Interviewer: The target is a sulfurtransferase TusA family protein from Thermoprotei.

Target sequence: MSSEKKRFTIDLEKEAVTCGGVVAAILTNLKRVKPGEELYVKAGEDQIKELNEILDLLNRHEIIKIITKYSDREYILMRLK

Starting nanobody, numbered sequentially along the chain: QVQLVESGGGLVQAGGSLRLSCTASGRTSSIKLIAWFRQAPGKERDRVSAIILLGGFTWYHDSVKGRFTISRDNAKNTVYLQMNSLKPEDTAVYYCAADTGDGPPTVDGYDYWGQGTQVTVSS

Folding the sequences together gives this model.
Amino acid sequence: MSSEKKRFTIDLEKEAVTCGGVVAAILTNLKRVKPGEELYVKAGEDQIKELNEILDLLNRHEIIKIITKYSDREYILMRLK
Amino acid sequence: QVQLVESGGGLVQAGGSLRLSCTASGRTSSIKLIAWFRQAPGKERDRVSAIILLGGFTWYHDSVKGRFTISRDNAKNTVYLQMNSLKPEDTAVYYCAADTGDGPPTVDGYDYWGQGTQVTVSS
Repeated sequence: MSSEKKRFTIDLEKEAVTCGGVVAAILTNLKRVKPGEELYVKAGEDQIKELNEILDLLNRHEIIKIITKYSDREYILMRLK
Repeated sequence: QVQLVESGGGLVQAGGSLRLSCTASGRTSSIKLIAWFRQAPGKERDRVSAIILLGGFTWYHDSVKGRFTISRDNAKNTVYLQMNSLKPEDTAVYYCAADTGDGPPTVDGYDYWGQGTQVTVSS
């Protein structure tokens, strides 16, 4: 049986409202993503600052790594830990 | 600025338990992440566990998964490390460290450190 890399998707304009903010939305989804799996994140223009802050924290502590940056609002991440 | 003080270390028999505390004071609202590190004599310092304070995301080193639990008491500005099923190889000085983002750029990302608390596990 061949395995494919899983890629979770977060639409922050929708999920930040439900989860109580950008940080909460990202961390809630990250709990479901296993090490080695990828996470696609798309944010609204007004969420860029909060997104950058949480991605920086996660990246410098090696919880995630940025695989692809399409723009300031659109990333593919990989969970590392 | 932030100050961190560890407590709860001591001597314990193998198989026993200890709970370490890391109490923060000062500008505690700036703290984004607290981690526990340990360093045994002649060894490099290892990150044991971490918690992102907003949202409660936790991480554990493989050697302690299932035995150690990191948690937070918001009312007391305290992060705990509950250590169960202790082994002699857990013997080390345990440090808590905080990432606030206020310090100079560093590779490790931690800008405040406690003084450490000794944990000794006898066989």

Designer: Every structure and binding outcome here is computed, not measured.

Interviewer: What does Tyr110Arg in the binder's CDR3 do to binding?

Designer: Predicted binding is about the same, so the starting design remains the incumbent. Tyr110 packs against and hydrogen-bonds to target His61. Arginine trades that for a salt bridge with target Asp56, but sits near the likewise positive target Arg60. Elsewhere, binder Asp99 gains contact with target Leu57, while framework Arg47 loses its hydrogen bond to the His61 backbone and its proximity to target Lys81. Gains and losses may cancel.

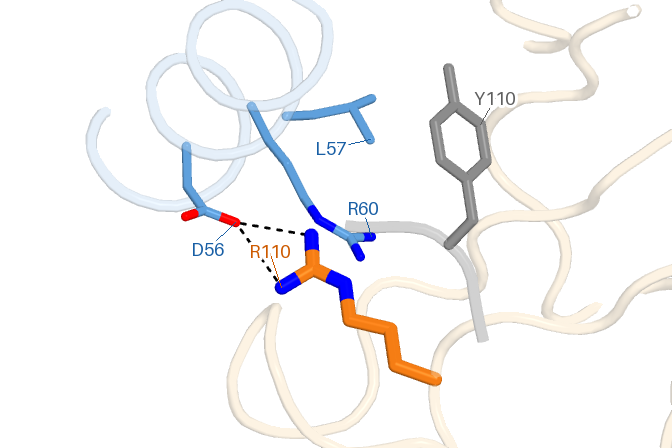
Tyr110Arg near target Asp56, Leu57 and Arg60, with the old binder laid onto the new pose; old side chains are gray, new ones orange and target residues blue. Only one of the repeated predictions is pictured each time, with dashes for its possible hydrogen bonds; the text counts only contacts that most of the models share.

Interviewer: Is Asp99His worse at binding than the incumbent?

Designer: Yes, it is predicted to be far worse. Asp99, in CDR3, forms a salt bridge with target Arg60 and both hydrogen-bonds to and packs against target His61. The variant has no reliable pose to inspect, but a bulkier, mostly neutral histidine would presumably forfeit the charge pairing.

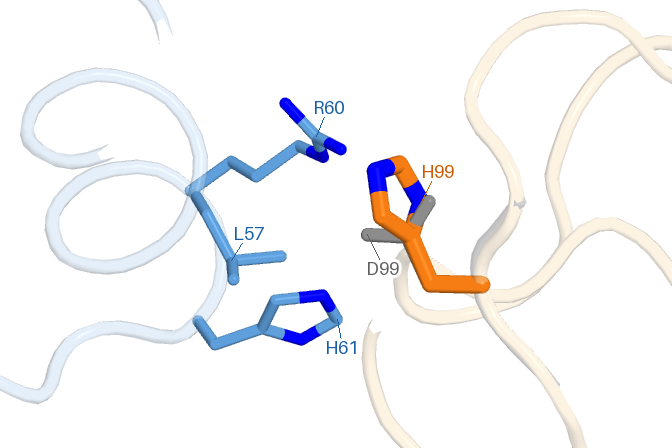
Asp99His laid onto the earlier pose, with target Leu57, Arg60 and His61.

Interviewer: Phe57Gln+Asp99Tyr: good idea or bad idea?

Designer: Bad idea; predicted binding drops sharply. Phe57, in CDR2, lies against target Leu27, Leu30, Lys31, Ile63 and Arg79. Polar glutamine seems ill suited to that largely greasy patch, and tyrosine removes the charge at 99. With two mutations and an uncertain pose, I can't divide the blame.

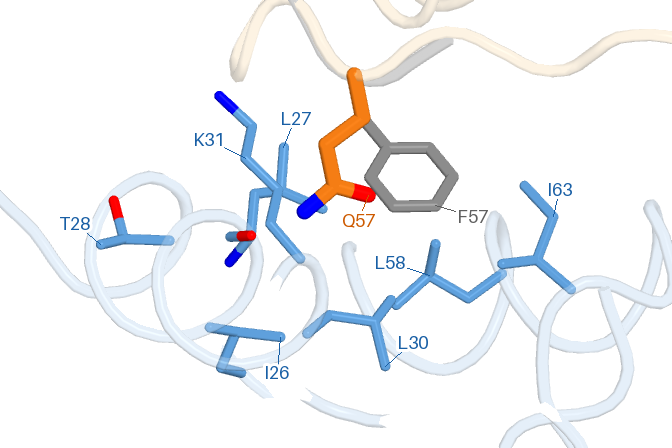
Phe57Gln laid onto the earlier pose, with target Leu27, Leu30, Lys31, Ile63 and their neighbours.

Interviewer: What is the impact of Gly55Pro?

Designer: Predicted binding strength decreases. The backbone of Gly55, in CDR2, hydrogen-bonds to target Lys31. The proline variant can't be placed with confidence, but its rigid ring may forbid a loop shape that glycine allows.

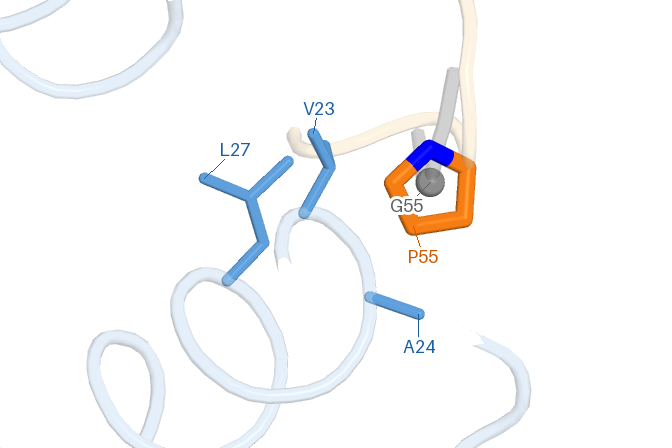
Gly55Pro with target Val23, Ala24 and Leu27.

Interviewer: Does Asp99Glu bind worse than the incumbent?

Designer: Yes, in the prediction, and no dependable pose emerges. Glutamate keeps the negative charge but adds a carbon. I infer that meeting target Arg60 and His61 together takes aspartate's reach as well as its charge.

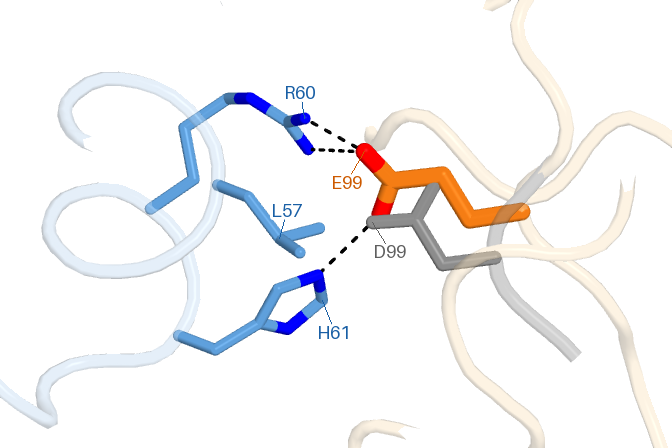
Asp99Glu with target Leu57, Arg60 and His61.

Interviewer: Is Tyr110Phe a good or bad idea?

Designer: A good one: predicted affinity rises, and this becomes the incumbent. Removing the hydroxyl costs a hydrogen bond to target His61, but the ring still packs there, and binder Arg47 gains a hydrogen bond to that histidine. The hydroxyl looks dispensable, perhaps because His61 finds another partner.

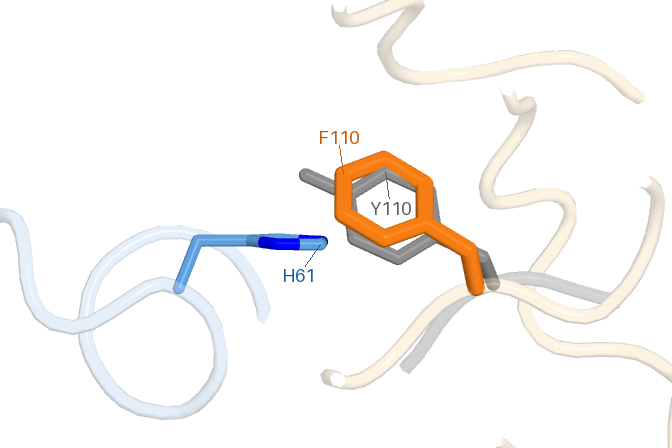
Tyr110Phe with target His61.

Interviewer: How does Leu33Tyr affect binding?

Designer: Computed binding weakens. In the incumbent, Leu33 of CDR1 rests on target Leu57 and His61. Tyrosine keeps both and also reaches target Ile63, so the contacts don't explain the loss. The larger, more polar ring may fit less comfortably.

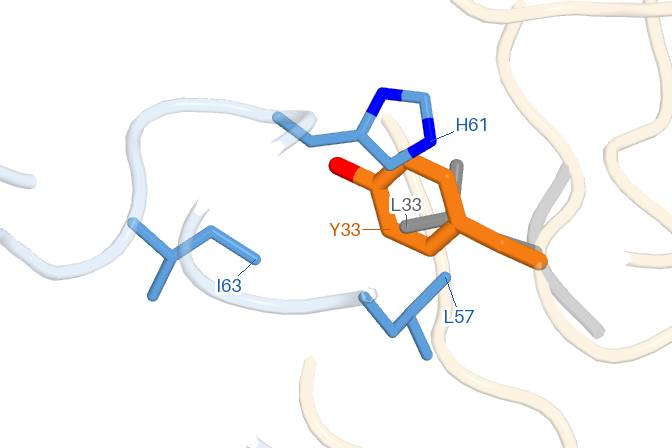
Leu33Tyr with target Leu57, His61 and Ile63.

Interviewer: Is Ile52Val+Leu54Val worse than the incumbent?

Designer: Yes, it is modelled as worse. Both mutations shorten CDR2 side chains. Ile52 spans target Leu27 and Leu57, whereas valine reaches only Leu27. Position 54 touches target Val23 either way. The lost hydrophobic contact makes 52 the likelier cause, though this trial doesn't isolate it.

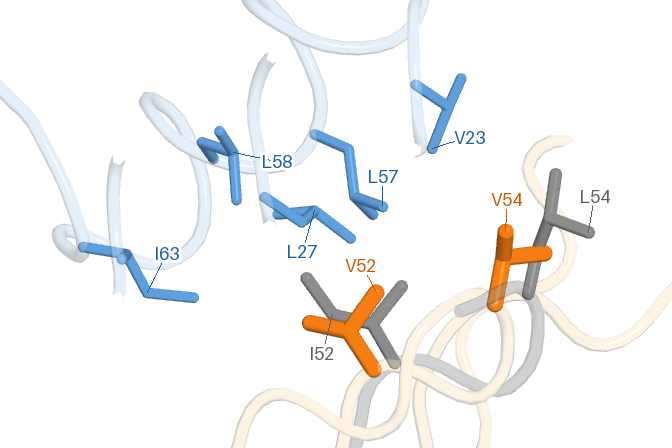
Ile52Val+Leu54Val with target Val23, Leu27, Leu57, Leu58 and Ile63.

Interviewer: Would Gly55Arg help or hurt?

Designer: It is expected to hurt. In the incumbent, Gly55 only grazes target Leu27 and Lys31. Arginine packs against target Ala24 and Leu27, and binder Lys32 is no longer near target Arg60, neither of which explains a loss. Since proline also fares worse, the loop may need glycine's backbone freedom.

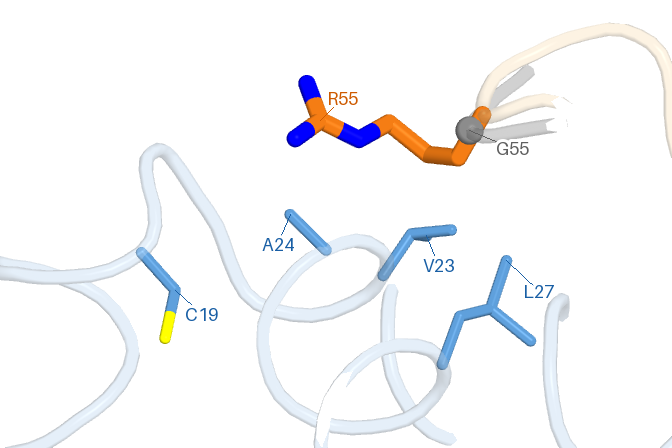
Gly55Arg with target Cys19, Val23, Ala24 and Leu27.

Interviewer: What effect does Leu54Phe have?

Designer: Predicted binding is essentially unaffected, so the incumbent stays. Leucine and phenylalanine both lean on target Val23, and the larger ring finds no new partner.

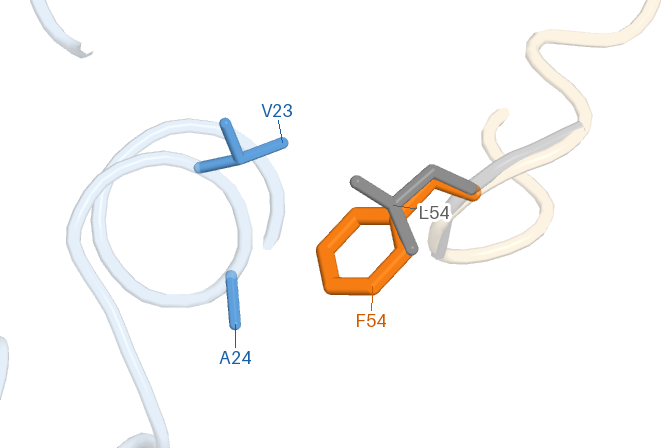
Leu54Phe with target Val23 and Ala24.

Interviewer: Does Gly101Asn+Gly109Thr bind worse than the incumbent?

Designer: No, they are predicted to be comparable, and neither CDR3 mutation is kept. Gly101 has no consistent target contact, and asparagine only brushes target Arg60. Gly109 skims target His61, while threonine packs against both Arg60 and His61. Binder Lys32 also leaves the vicinity of Arg60. The added contact brings no clear benefit in this pairing.

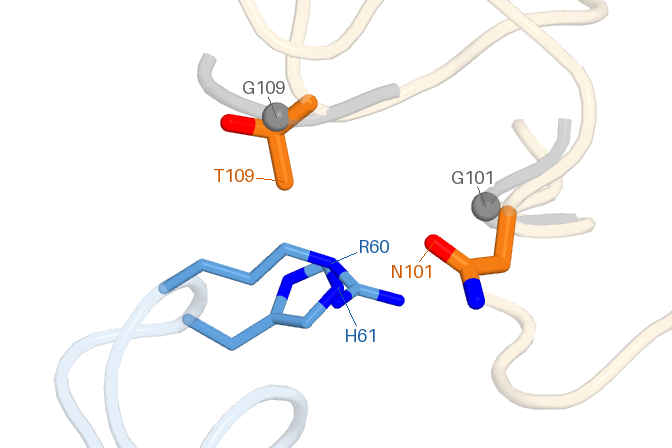
Gly101Asn+Gly109Thr with target Arg60 and His61.

Interviewer: Phe57Trp+Gly109Pro: good or bad for binding?

Designer: Good; predicted affinity rises, and both mutations enter the incumbent. Tryptophan covers the same target residues as phenylalanine, Leu27, Leu30, Lys31, Ile63 and Arg79, with a broader ring. Proline packs against target Arg60 and His61, where glycine made little contact, and binder Lys32 no longer sits near Arg60. Either mutation could improve the packing, so neither gets sole credit.

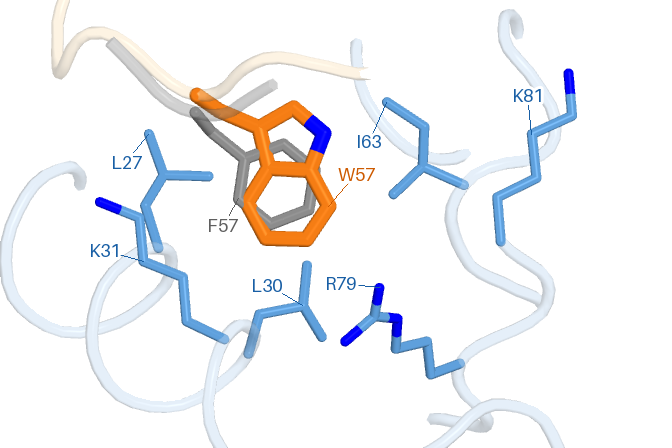
Phe57Trp with target Leu27, Leu30, Lys31, Ile63, Arg79 and Lys81.

Interviewer: What does Leu54Tyr do to binding strength?

Designer: The prediction hardly moves, and leucine stays. Tyrosine, like leucine and phenylalanine, packs only against target Val23. This position appears tolerant, with nothing to gain from an aromatic ring.

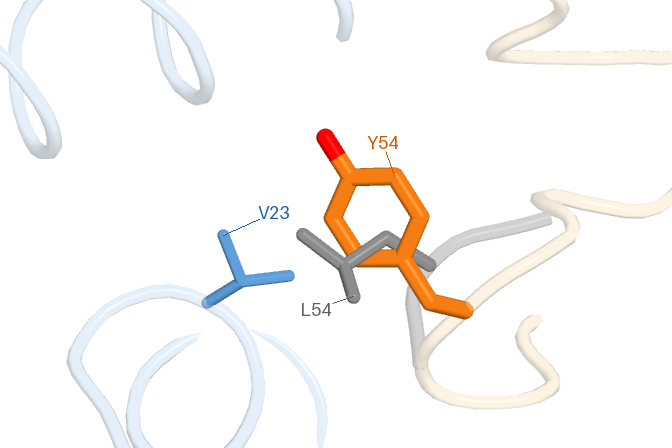
Leu54Tyr with target Val23.

Interviewer: Is Trp59Arg+Asp99Asn worse than the incumbent?

Designer: Yes, far worse by prediction, with no trustworthy pose. Trp59, in CDR2, packs against target Lys81, so arginine could bring two positive charges together. Asparagine keeps aspartate's size but lacks the charge to pair with target Arg60. Both are plausible causes, though every variant that replaces Asp99 has fared worse.

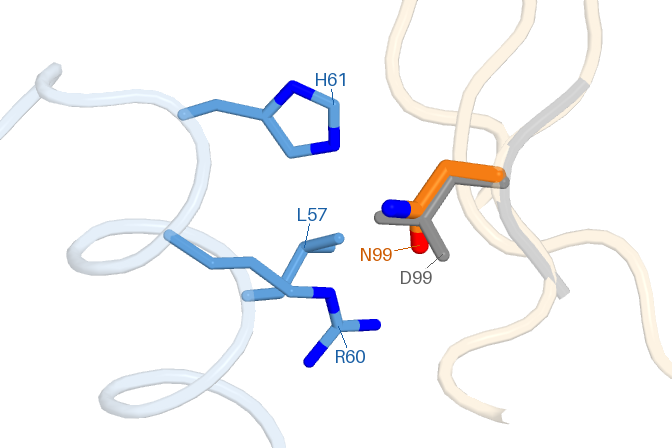
Asp99Asn laid onto the earlier pose, with target Leu57, Arg60 and His61.

Interviewer: Is Pro109Val a good or bad idea?

Designer: Neither, really. Modelled binding holds steady, and proline stays. Valine packs against target Arg60 and His61 just as proline does, which suggests that proline's rigid ring isn't essential.

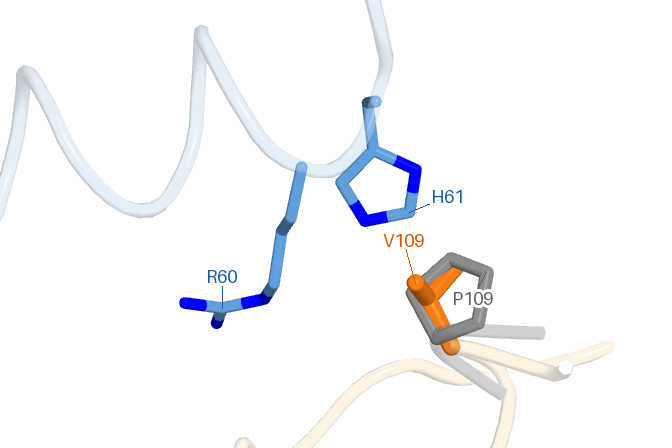
Pro109Val with target Arg60 and His61.

Interviewer: What is the impact of Lys32Gly?

Designer: Predicted binding strength decreases. Lys32, in CDR1, packs against target Leu57, which glycine scarcely reaches. Lysine's hydrocarbon stem probably serves as a hydrophobic contact, and glycine may also loosen the loop.

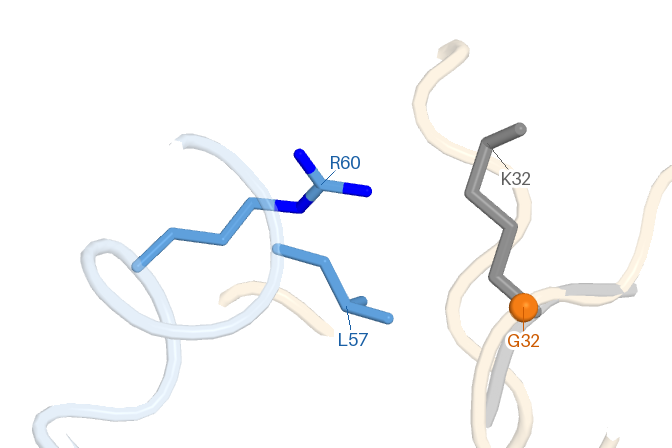
Lys32Gly with target Leu57 and Arg60.

Interviewer: Does Gly56Asp bind worse than the incumbent?

Designer: No, it is predicted to bind better, and it becomes the incumbent. Gly56, in CDR2, has no lasting target contact. With aspartate there, a backbone hydrogen bond forms to target Lys31, while binder Leu54 loses touch with target Val23. The loop may settle differently, and a negative charge could suit the nearby lysine, although no salt bridge appears.

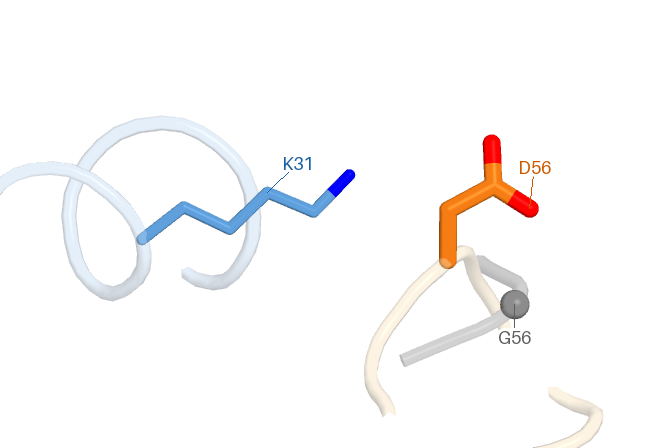
Gly56Asp with target Lys31.

Interviewer: Which design comes out best overall?

Designer: The one carrying Gly56Asp+Phe57Trp+Gly109Pro+Tyr110Phe. It is predicted to bind far better than the start, with moderate confidence in its modelled interface.

Final sequence: QVQLVESGGGLVQAGGSLRLSCTASGRTSSIKLIAWFRQAPGKERDRVSAIILLGDWTWYHDSVKGRFTISRDNAKNTVYLQMNSLKPEDTAVYYCAADTGDGPPTVDPFDYWGQGTQVTVSS

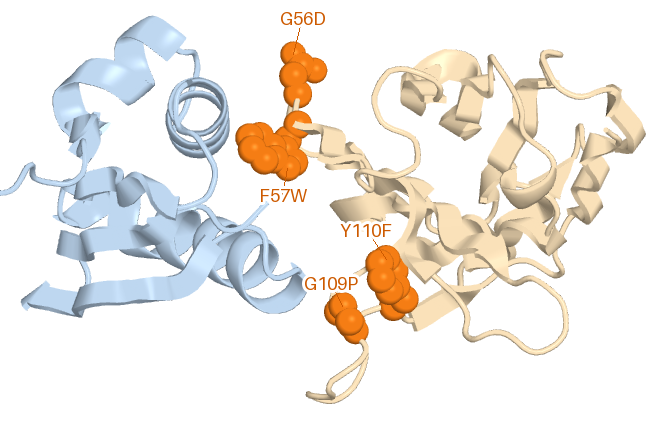
The whole final complex, with the target pale blue, the binder pale orange and side chains that differ from the start as orange spheres.

Interviewer: What does this target want from a binder?

Designer: The predictions favor engaging two areas. At target Arg60 and His61, they favor aspartate at binder position 99, for both charge and length. Around it, they favor phenylalanine at 110, leucine at 33 and a compact nonpolar residue such as proline or valine at 109.

On the hydrophobic surface formed by target Leu27, Leu30, Leu57 and Ile63, they favor a large aromatic at binder 57, isoleucine at 52 and the long stem of lysine at 32. Binder Trp59 adds packing against target Lys81, though the evidence for 52, 57 and 59 comes from paired mutations. Near target Lys31, they favor glycine at binder 55 and aspartate at 56, while 54 accepts leucine or an aromatic ring.

They argue against replacing Asp99 or Gly55, enlarging Leu33 to tyrosine, or trimming side chains that reach target Leu57. Extra contacts alone don't ensure better predicted binding.